# Designing a nanobody against archaeal elongation factor 1-beta

A single phenylalanine is the only aromatic residue at this site on archaeal elongation factor 1-beta. It belongs to a nonpolar helical patch with leucines, an alanine and a proline, accompanied by lysines, glutamates and a glutamine.

Target sequence: MATVGVIIQVVPGSPDADFDKISEECSKLIKAFAETERVDVKLEPMAFGLKAIKLLFLMEEEKGDLEPLEEQLKKVEGVQNAETIDVRRTIG

Starting nanobody: DVQLQASGGGSVQAGGSLRLSCVASQNVSSFKALGWYRQVPGSQRERVALIFGDILVYAGSVEGRFTISRDNAKNSIYLQMNNLKPEDSAVYYCRAVDDNGYWGQGTQVTVSS

All structures and binding outcomes here come from computation, with nothing measured. Numbering runs sequentially along each chain and follows no antibody scheme.

In the starting model, the binder's CDR2 covers the patch around target Phe33, while CDR1 and CDR3 meet target Lys28, Leu29 and Ala32. Framework residues Tyr37 and Arg47 engage target Glu35. Each candidate is made from the incumbent, the best design so far, and changes always refer to the binder.

## 1. Gly53Ser

Following Gly53Ser, the complex shows severely impaired predicted binding. Gly53, in CDR2, only grazes target Gln72, and with serine there is no reliable model of the complex. The loop may need glycine's backbone freedom or lack room for a side chain. The starting design stays.

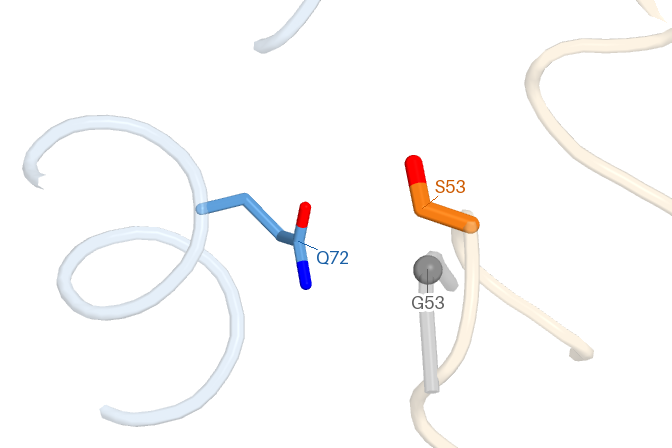
Gly53Ser beside target Gln72, with the old residue in gray, the new one in orange and the target in blue. In every panel, a dashed line is a polar contact in that particular model; the discussion ignores those that don't recur across predictions.

## 2. Ala33Phe, Leu50Phe and Asp54Gly

Relative to the incumbent, Ala33Phe, Leu50Phe and Asp54Gly make the predicted interaction much weaker, leaving no credible binding arrangement. Binder Ala33 (CDR1) and Leu50 (CDR2) only brush target Ala32 and Phe33, respectively, and rings may overfill those spaces. Glycine also removes the CDR2 carboxylate that hydrogen-bonds to target Gln72 and pairs with Lys75. The blame cannot be divided, and the set is dropped.

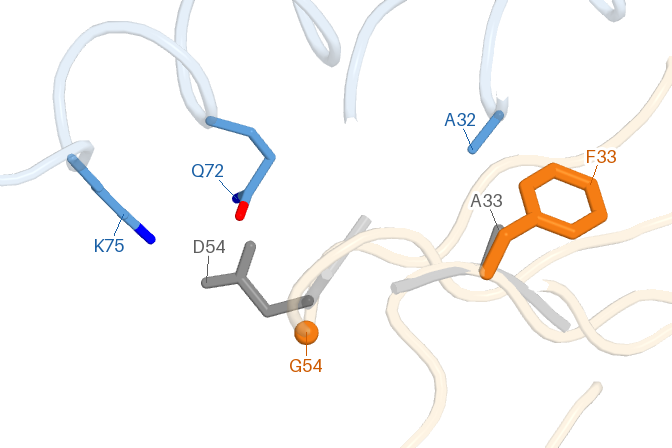
Asp54Gly and Ala33Phe with target Ala32, Gln72 and Lys75.

## 3. Lys32Tyr, Ile55Leu and Val97Thr

The Lys32Tyr, Ile55Leu, Val97Thr variant is predicted to be about as good a binder as the incumbent. In CDR1, tyrosine keeps the lysine's contact with target Lys28 but loses Leu29. In CDR2, Leu55 adds target Gln72 to Pro68 and Glu71, while Thr97 in CDR3 rests on target Ala32 as valine does. Small gains and losses may cancel, and none of the changes is kept.

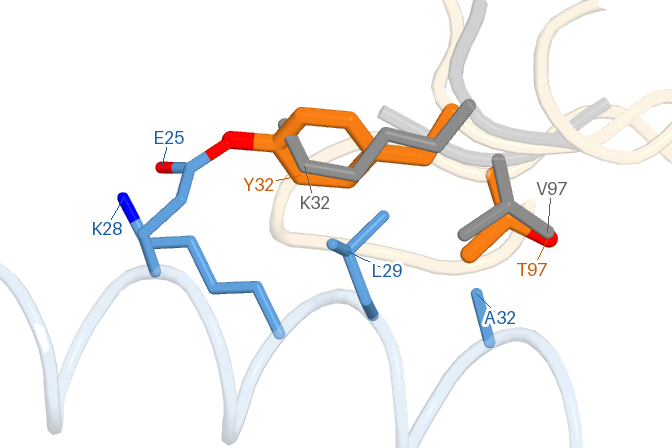
Lys32Tyr and Val97Thr with target Glu25, Lys28, Leu29 and Ala32.

## 4. Arg95Tyr

After Arg95Tyr, modelled binding is badly impaired. Arg95, at the base of CDR3, makes only glancing contact with target Glu35, yet the tyrosine variant cannot be placed with confidence. Positive charge near that glutamate may matter, or arginine may support the nanobody's own structure. Arginine stays.

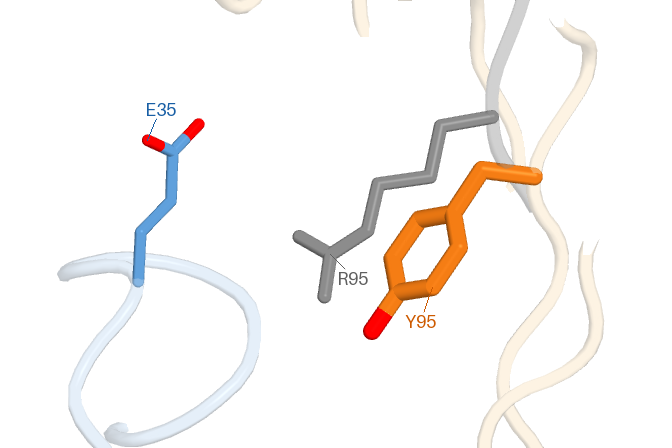
Arg95Tyr near target Glu35.

## 5. Lys32Ile

Compared with the incumbent, Lys32Ile makes the predicted interaction stronger. The lysine lies against target Lys28 and Leu29, whereas isoleucine settles on target Ala32. Binder Asp99 loses its packing against Lys28 but keeps the salt bridge. A compact, branched hydrocarbon plausibly fits this helix face better, and it also removes a positive charge from beside a target lysine. This candidate becomes the incumbent.

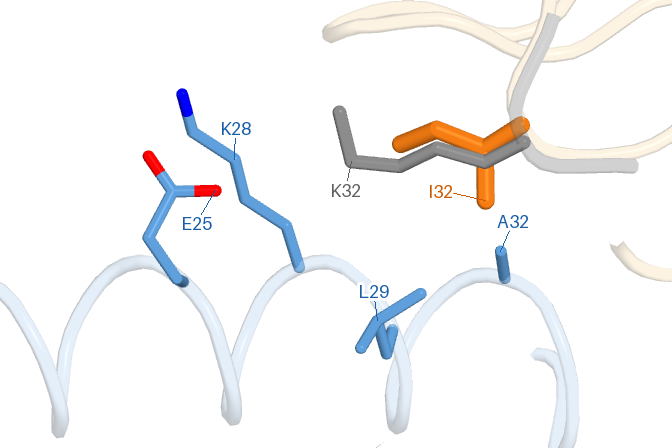
Lys32Ile with target Glu25, Lys28, Leu29 and Ala32.

## 6. Ile32Asp

Against this target, the Ile32Asp variant is expected to be a far worse binder than the incumbent. Isoleucine's contact with target Ala32 gives way to a complex too uncertain to interpret. Although target Lys28 is nearby, pressing a carboxylate against a nonpolar surface probably costs more than charge attraction repays. Ile32 stays.

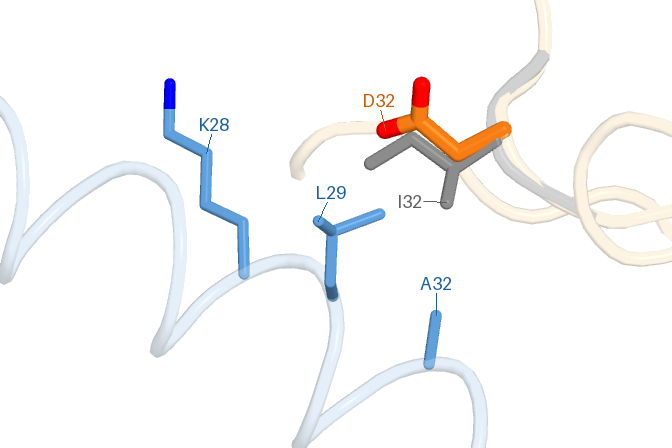
Ile32Asp laid onto the earlier design's pose, with target Lys28, Leu29 and Ala32.

## 7. Gly53Pro, Asp54Ser and Asp99Asn

With Gly53Pro, Asp54Ser and Asp99Asn, predicted binding falls sharply, and no dependable pose emerges. Proline constrains the CDR2 backbone beside target Gln72. The other changes remove the charges that pair binder Asp54 with target Lys75 and CDR3's Asp99 with target Lys28. Any of these could hurt, and all are discarded.

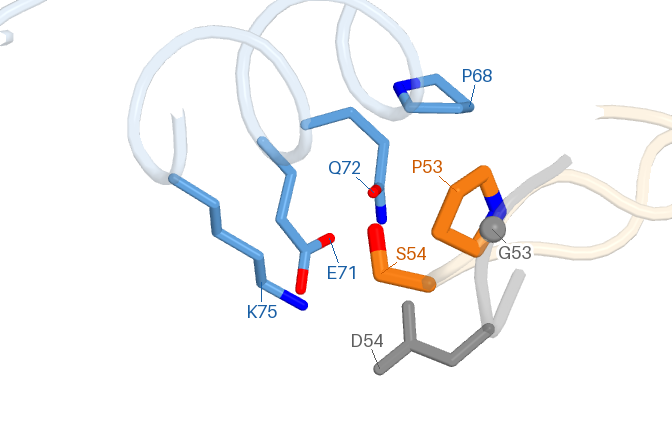
Asp54Ser and Gly53Pro laid onto the earlier design's pose, with target Pro68, Glu71, Gln72 and Lys75.

## 8. Phe52Leu

Relative to the incumbent, Phe52Leu makes the modelled interaction neither stronger nor weaker. This CDR2 residue sits in the nonpolar patch, where leucine keeps target Leu29, Phe33, Leu69 and Gln72 but loses Pro68. Binder Ile32 trades target Ala32 for Lys28, and Val97 also leaves Ala32, while Ile55 gains Gln72 and Val57 gains Phe33. The patch appears to accept an aliphatic side chain as readily as a ring. The incumbent stands.

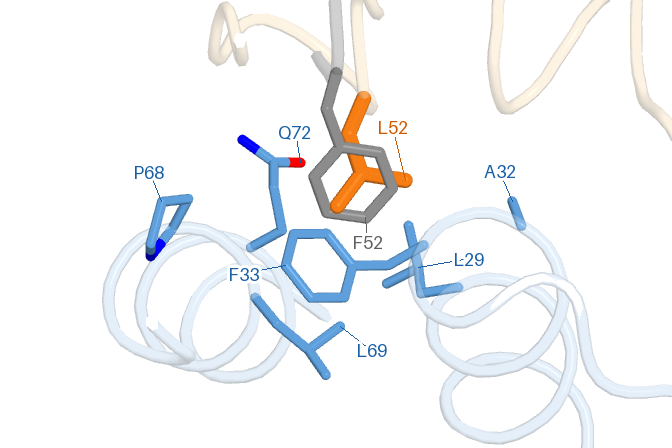
Phe52Leu among target Leu29, Ala32, Phe33, Pro68, Leu69 and Gln72.

## 9. Ile55Gln

The Ile55Gln variant is predicted to be a far better binder than the incumbent. Glutamine preserves isoleucine's contacts with target Pro68 and Glu71 and also reaches Gln72. Leucine reaches the same residues in candidate 3 without a net gain, so the extra contact is an incomplete explanation. An amide may suit this polar edge better than a hydrocarbon, though no new hydrogen bond appears. Gln55 is carried forward.

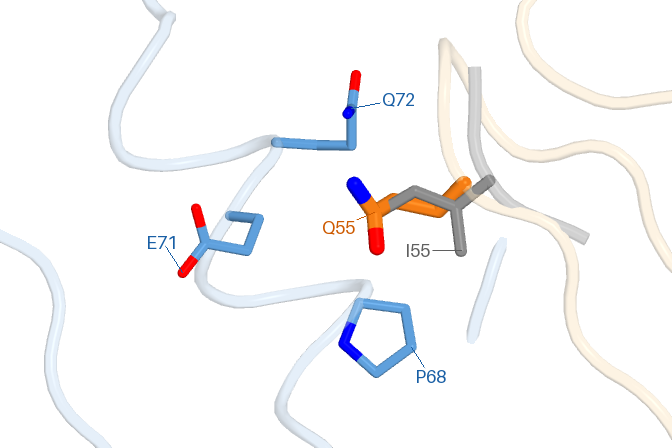
Ile55Gln with target Pro68, Glu71 and Gln72.

## 10. Ile32Val, Gly53Leu and Asp99Gly

Following Ile32Val, Gly53Leu and Asp99Gly, the complex shows greatly impaired predicted binding and has no trustworthy structure. Valine shortens a side chain now touching target Lys28 and Ala32, leucine adds bulk near target Gln72, and Gly99 cannot form the salt bridge to Lys28. Losing Gly53 could be enough, given candidate 1, but its share is not isolated. Nothing is kept.

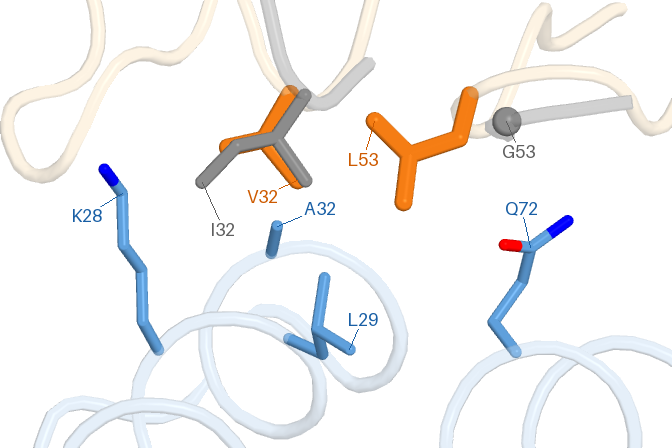
Ile32Val and Gly53Leu with target Lys28, Leu29, Ala32 and Gln72.

## 11. Ala33Thr, Phe52Leu and Asp54Asn

Together, Ala33Thr, Phe52Leu and Asp54Asn make the predicted interaction weaker than the incumbent's. Thr33 meets target Ala32 more fully, and binder Leu50 and Val57 gain target Phe33, but Leu52 loses Leu29 and Pro68. At position 54, the salt bridge to target Lys75 becomes a hydrogen bond, and the bond to Gln72 now involves backbone. The lost charge is a reasonable suspect, though unproven. The incumbent stays.

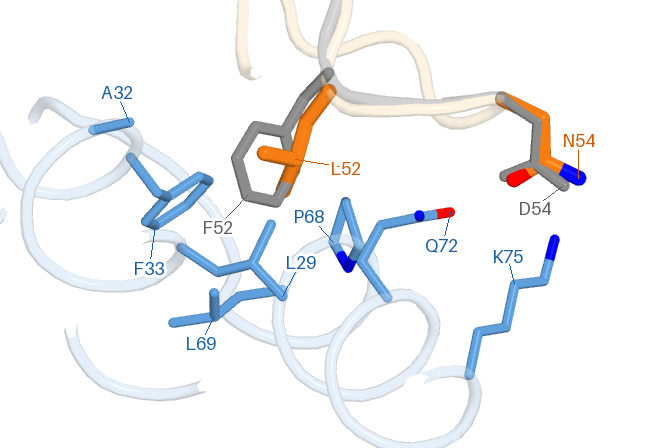
Phe52Leu and Asp54Asn with target Leu29, Phe33, Pro68, Leu69, Gln72 and Lys75.

## 12. Asp99Glu

The Asp99Glu variant is modelled as about as good a binder as the incumbent. Glutamate retains the salt bridge to target Lys28 and also lies along that residue. A flexible lysine can presumably meet either length of acid, so the added contact buys little. Asp99 stays.

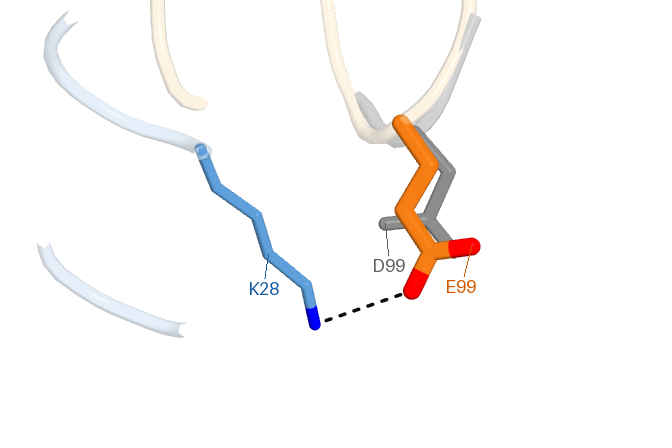
Asp99Glu beside target Lys28.

## 13. Leu50Asp, Phe52Ile and Gly53Arg

After Leu50Asp, Phe52Ile and Gly53Arg, predicted binding is drastically impaired, with no convincing placement on the target. Aspartate brings charge next to target Phe33, isoleucine reshapes the residue covering Leu29, Phe33 and Leu69, and arginine puts a long side chain in place of the glycine near Gln72. Their effects on CDR2 cannot be separated, and the candidate is dropped.

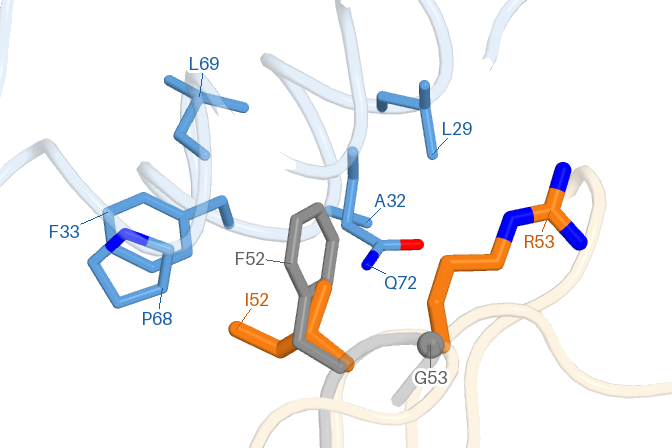
Phe52Ile and Gly53Arg laid onto the earlier design's pose, with target Leu29, Phe33, Pro68, Leu69 and Gln72.

## 14. Val97Thr

Relative to the incumbent, Val97Thr leaves the predicted interaction about equally strong. Both side chains rest on target Ala32. Threonine has nearly valine's shape, and this contact seems indifferent to swapping a methyl for a hydroxyl. The incumbent is retained.

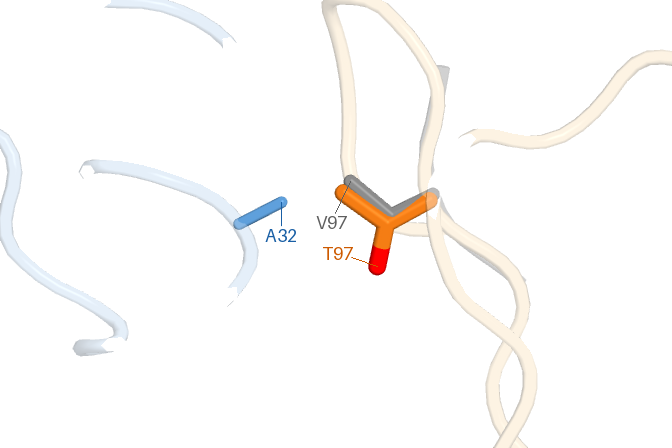
Val97Thr beside target Ala32.

## 15. Ile32Met

The Ile32Met variant is predicted to be a much worse binder than the incumbent. Methionine adds target Leu29 to isoleucine's contacts with Lys28 and Ala32, but the nanobody shifts on the target. The longer, unbranched side chain may fit only by disturbing the rest of the interface, which suggests that shape matters here as well as hydrophobicity. Ile32 stays.

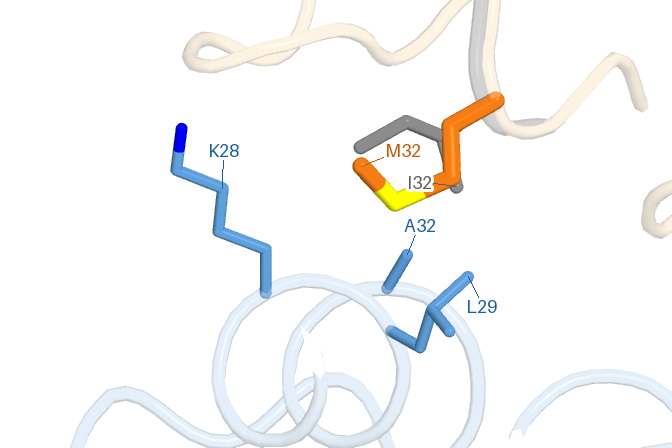
Ile32Met with target Lys28, Leu29 and Ala32.

## 16. Asp54Glu

Following Asp54Glu, the complex shows impaired binding in the prediction. Glutamate keeps the salt bridge to target Lys75 but loses the hydrogen bond to Gln72. Aspartate's shorter reach apparently lets this position serve both partners, so charge alone is not enough. Asp54 stays.

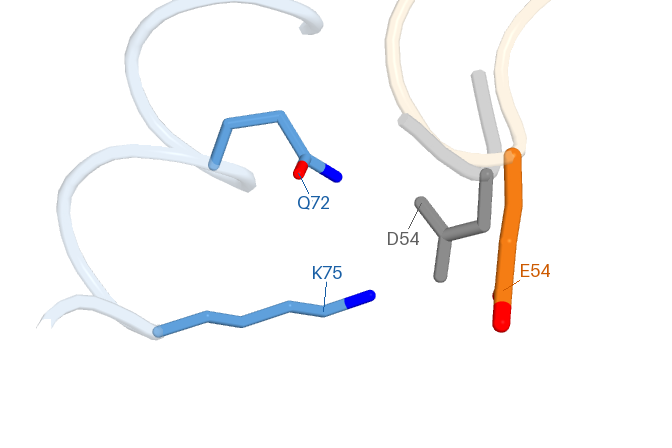
Asp54Glu with target Gln72 and Lys75.

## 17. Val28Ile, Phe52Leu and Val97Thr

Compared with the incumbent, Val28Ile, Phe52Leu and Val97Thr make the predicted interaction stronger. Binder position 28, in CDR1, has no persistent target contact before or after. Leu52 gives up target Pro68 but keeps Leu29, Phe33, Leu69 and Gln72, and Thr97 only skims Ala32. Binder Leu50 closes on target Phe33, while Asp54 gains packing against Lys75 and now bonds to Gln72 through backbone.

Phe52Leu and Val97Thr are each neutral alone in earlier candidates, and Val28Ile is never isolated, so no single change earns the credit. The contacts do not clearly explain the gain. All three are carried forward.

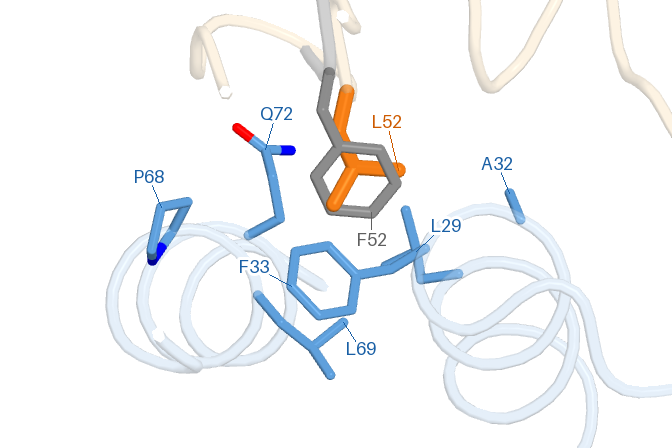
Phe52Leu with target Leu29, Ala32, Phe33, Pro68, Leu69 and Gln72.

## 18. Leu50Ile, Val57Ile and Arg95Met

The Leu50Ile, Val57Ile, Arg95Met variant is expected to be a far worse binder than the incumbent, and its pose is unresolved. In CDR2, Leu50 and Val57 both touch target Phe33, with Val57 also meeting Pro68, so altered branching or bulk could spoil the fit. Methionine removes the positive charge near target Glu35, echoing candidate 4 without proving a shared cause. The set is discarded.

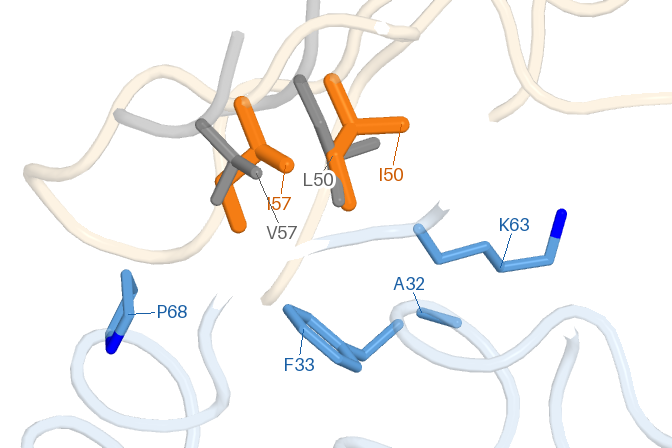
Val57Ile and Leu50Ile with target Ala32, Phe33, Lys63 and Pro68.

## 19. Ile32Arg, Asp54Trp and Asp99Tyr

With Ile32Arg, Asp54Trp and Asp99Tyr, predicted binding is severely impaired, and no reliable complex forms in the model. Arginine brings positive charge to a position lying against target Lys28 and Leu29. The aromatic residues replace the acids paired with target Lys75 and Lys28. Electrostatics and crowding are both plausible causes, and the incumbent stays.

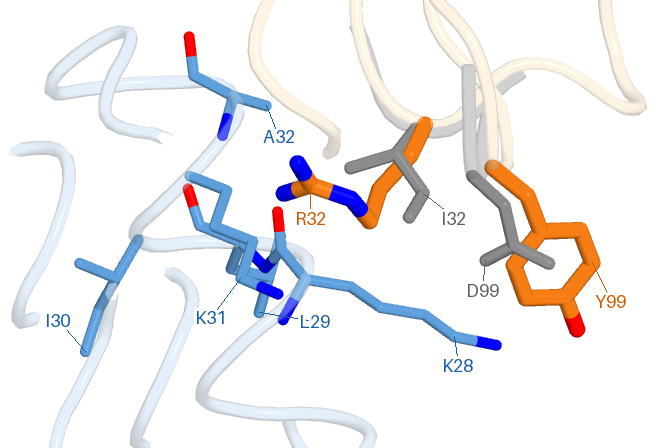
Ile32Arg and Asp99Tyr laid onto the earlier design's pose, with target Lys28, Leu29, Ile30, Lys31 and Ala32.

## What this target wants from a binder

The best design is candidate 17, which carries Val28Ile, Lys32Ile, Phe52Leu, Ile55Gln and Val97Thr. It has a confidently modelled interface and is predicted to bind far better than the starting nanobody.

Final sequence: DVQLQASGGGSVQAGGSLRLSCVASQNISSFIALGWYRQVPGSQRERVALILGDQLVYAGSVEGRFTISRDNAKNSIYLQMNNLKPEDSAVYYCRATDDNGYWGQGTQVTVSS

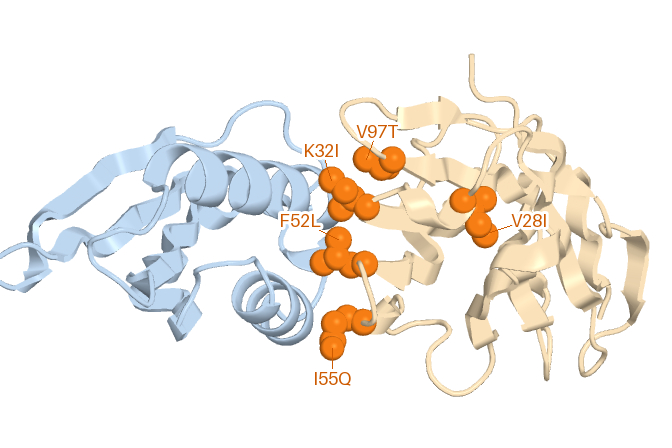
The final complex, with the target in pale blue, the binder in pale orange and the side chains that differ from the start as orange spheres.

The predictions favor nonpolar cover for the patch around target Phe33, supplied by binder Leu50, Leu52 and Val57, with phenylalanine also acceptable at 52. Isoleucine is the preferred residue at binder position 32, against target Lys28 and Leu29. Glutamine is preferred at 55, along target Pro68, Glu71 and Gln72, and gives the largest predicted gain.

Around that patch, the models favor acids facing the target's lysines: aspartate at 54 for Lys75 and Gln72, and either aspartate or glutamate at 99 for Lys28. Framework Tyr37 and Arg47 hold target Glu35, with Arg47 also hydrogen-bonding to the backbone of target Phe33 and Lys63, though neither binder residue is ever varied.

The predictions argue against charge or methionine at binder position 32 and against lengthening Asp54. They also favor leaving Gly53 and Arg95 alone: both make little contact with the target, yet every candidate that replaces either is predicted to bind far worse.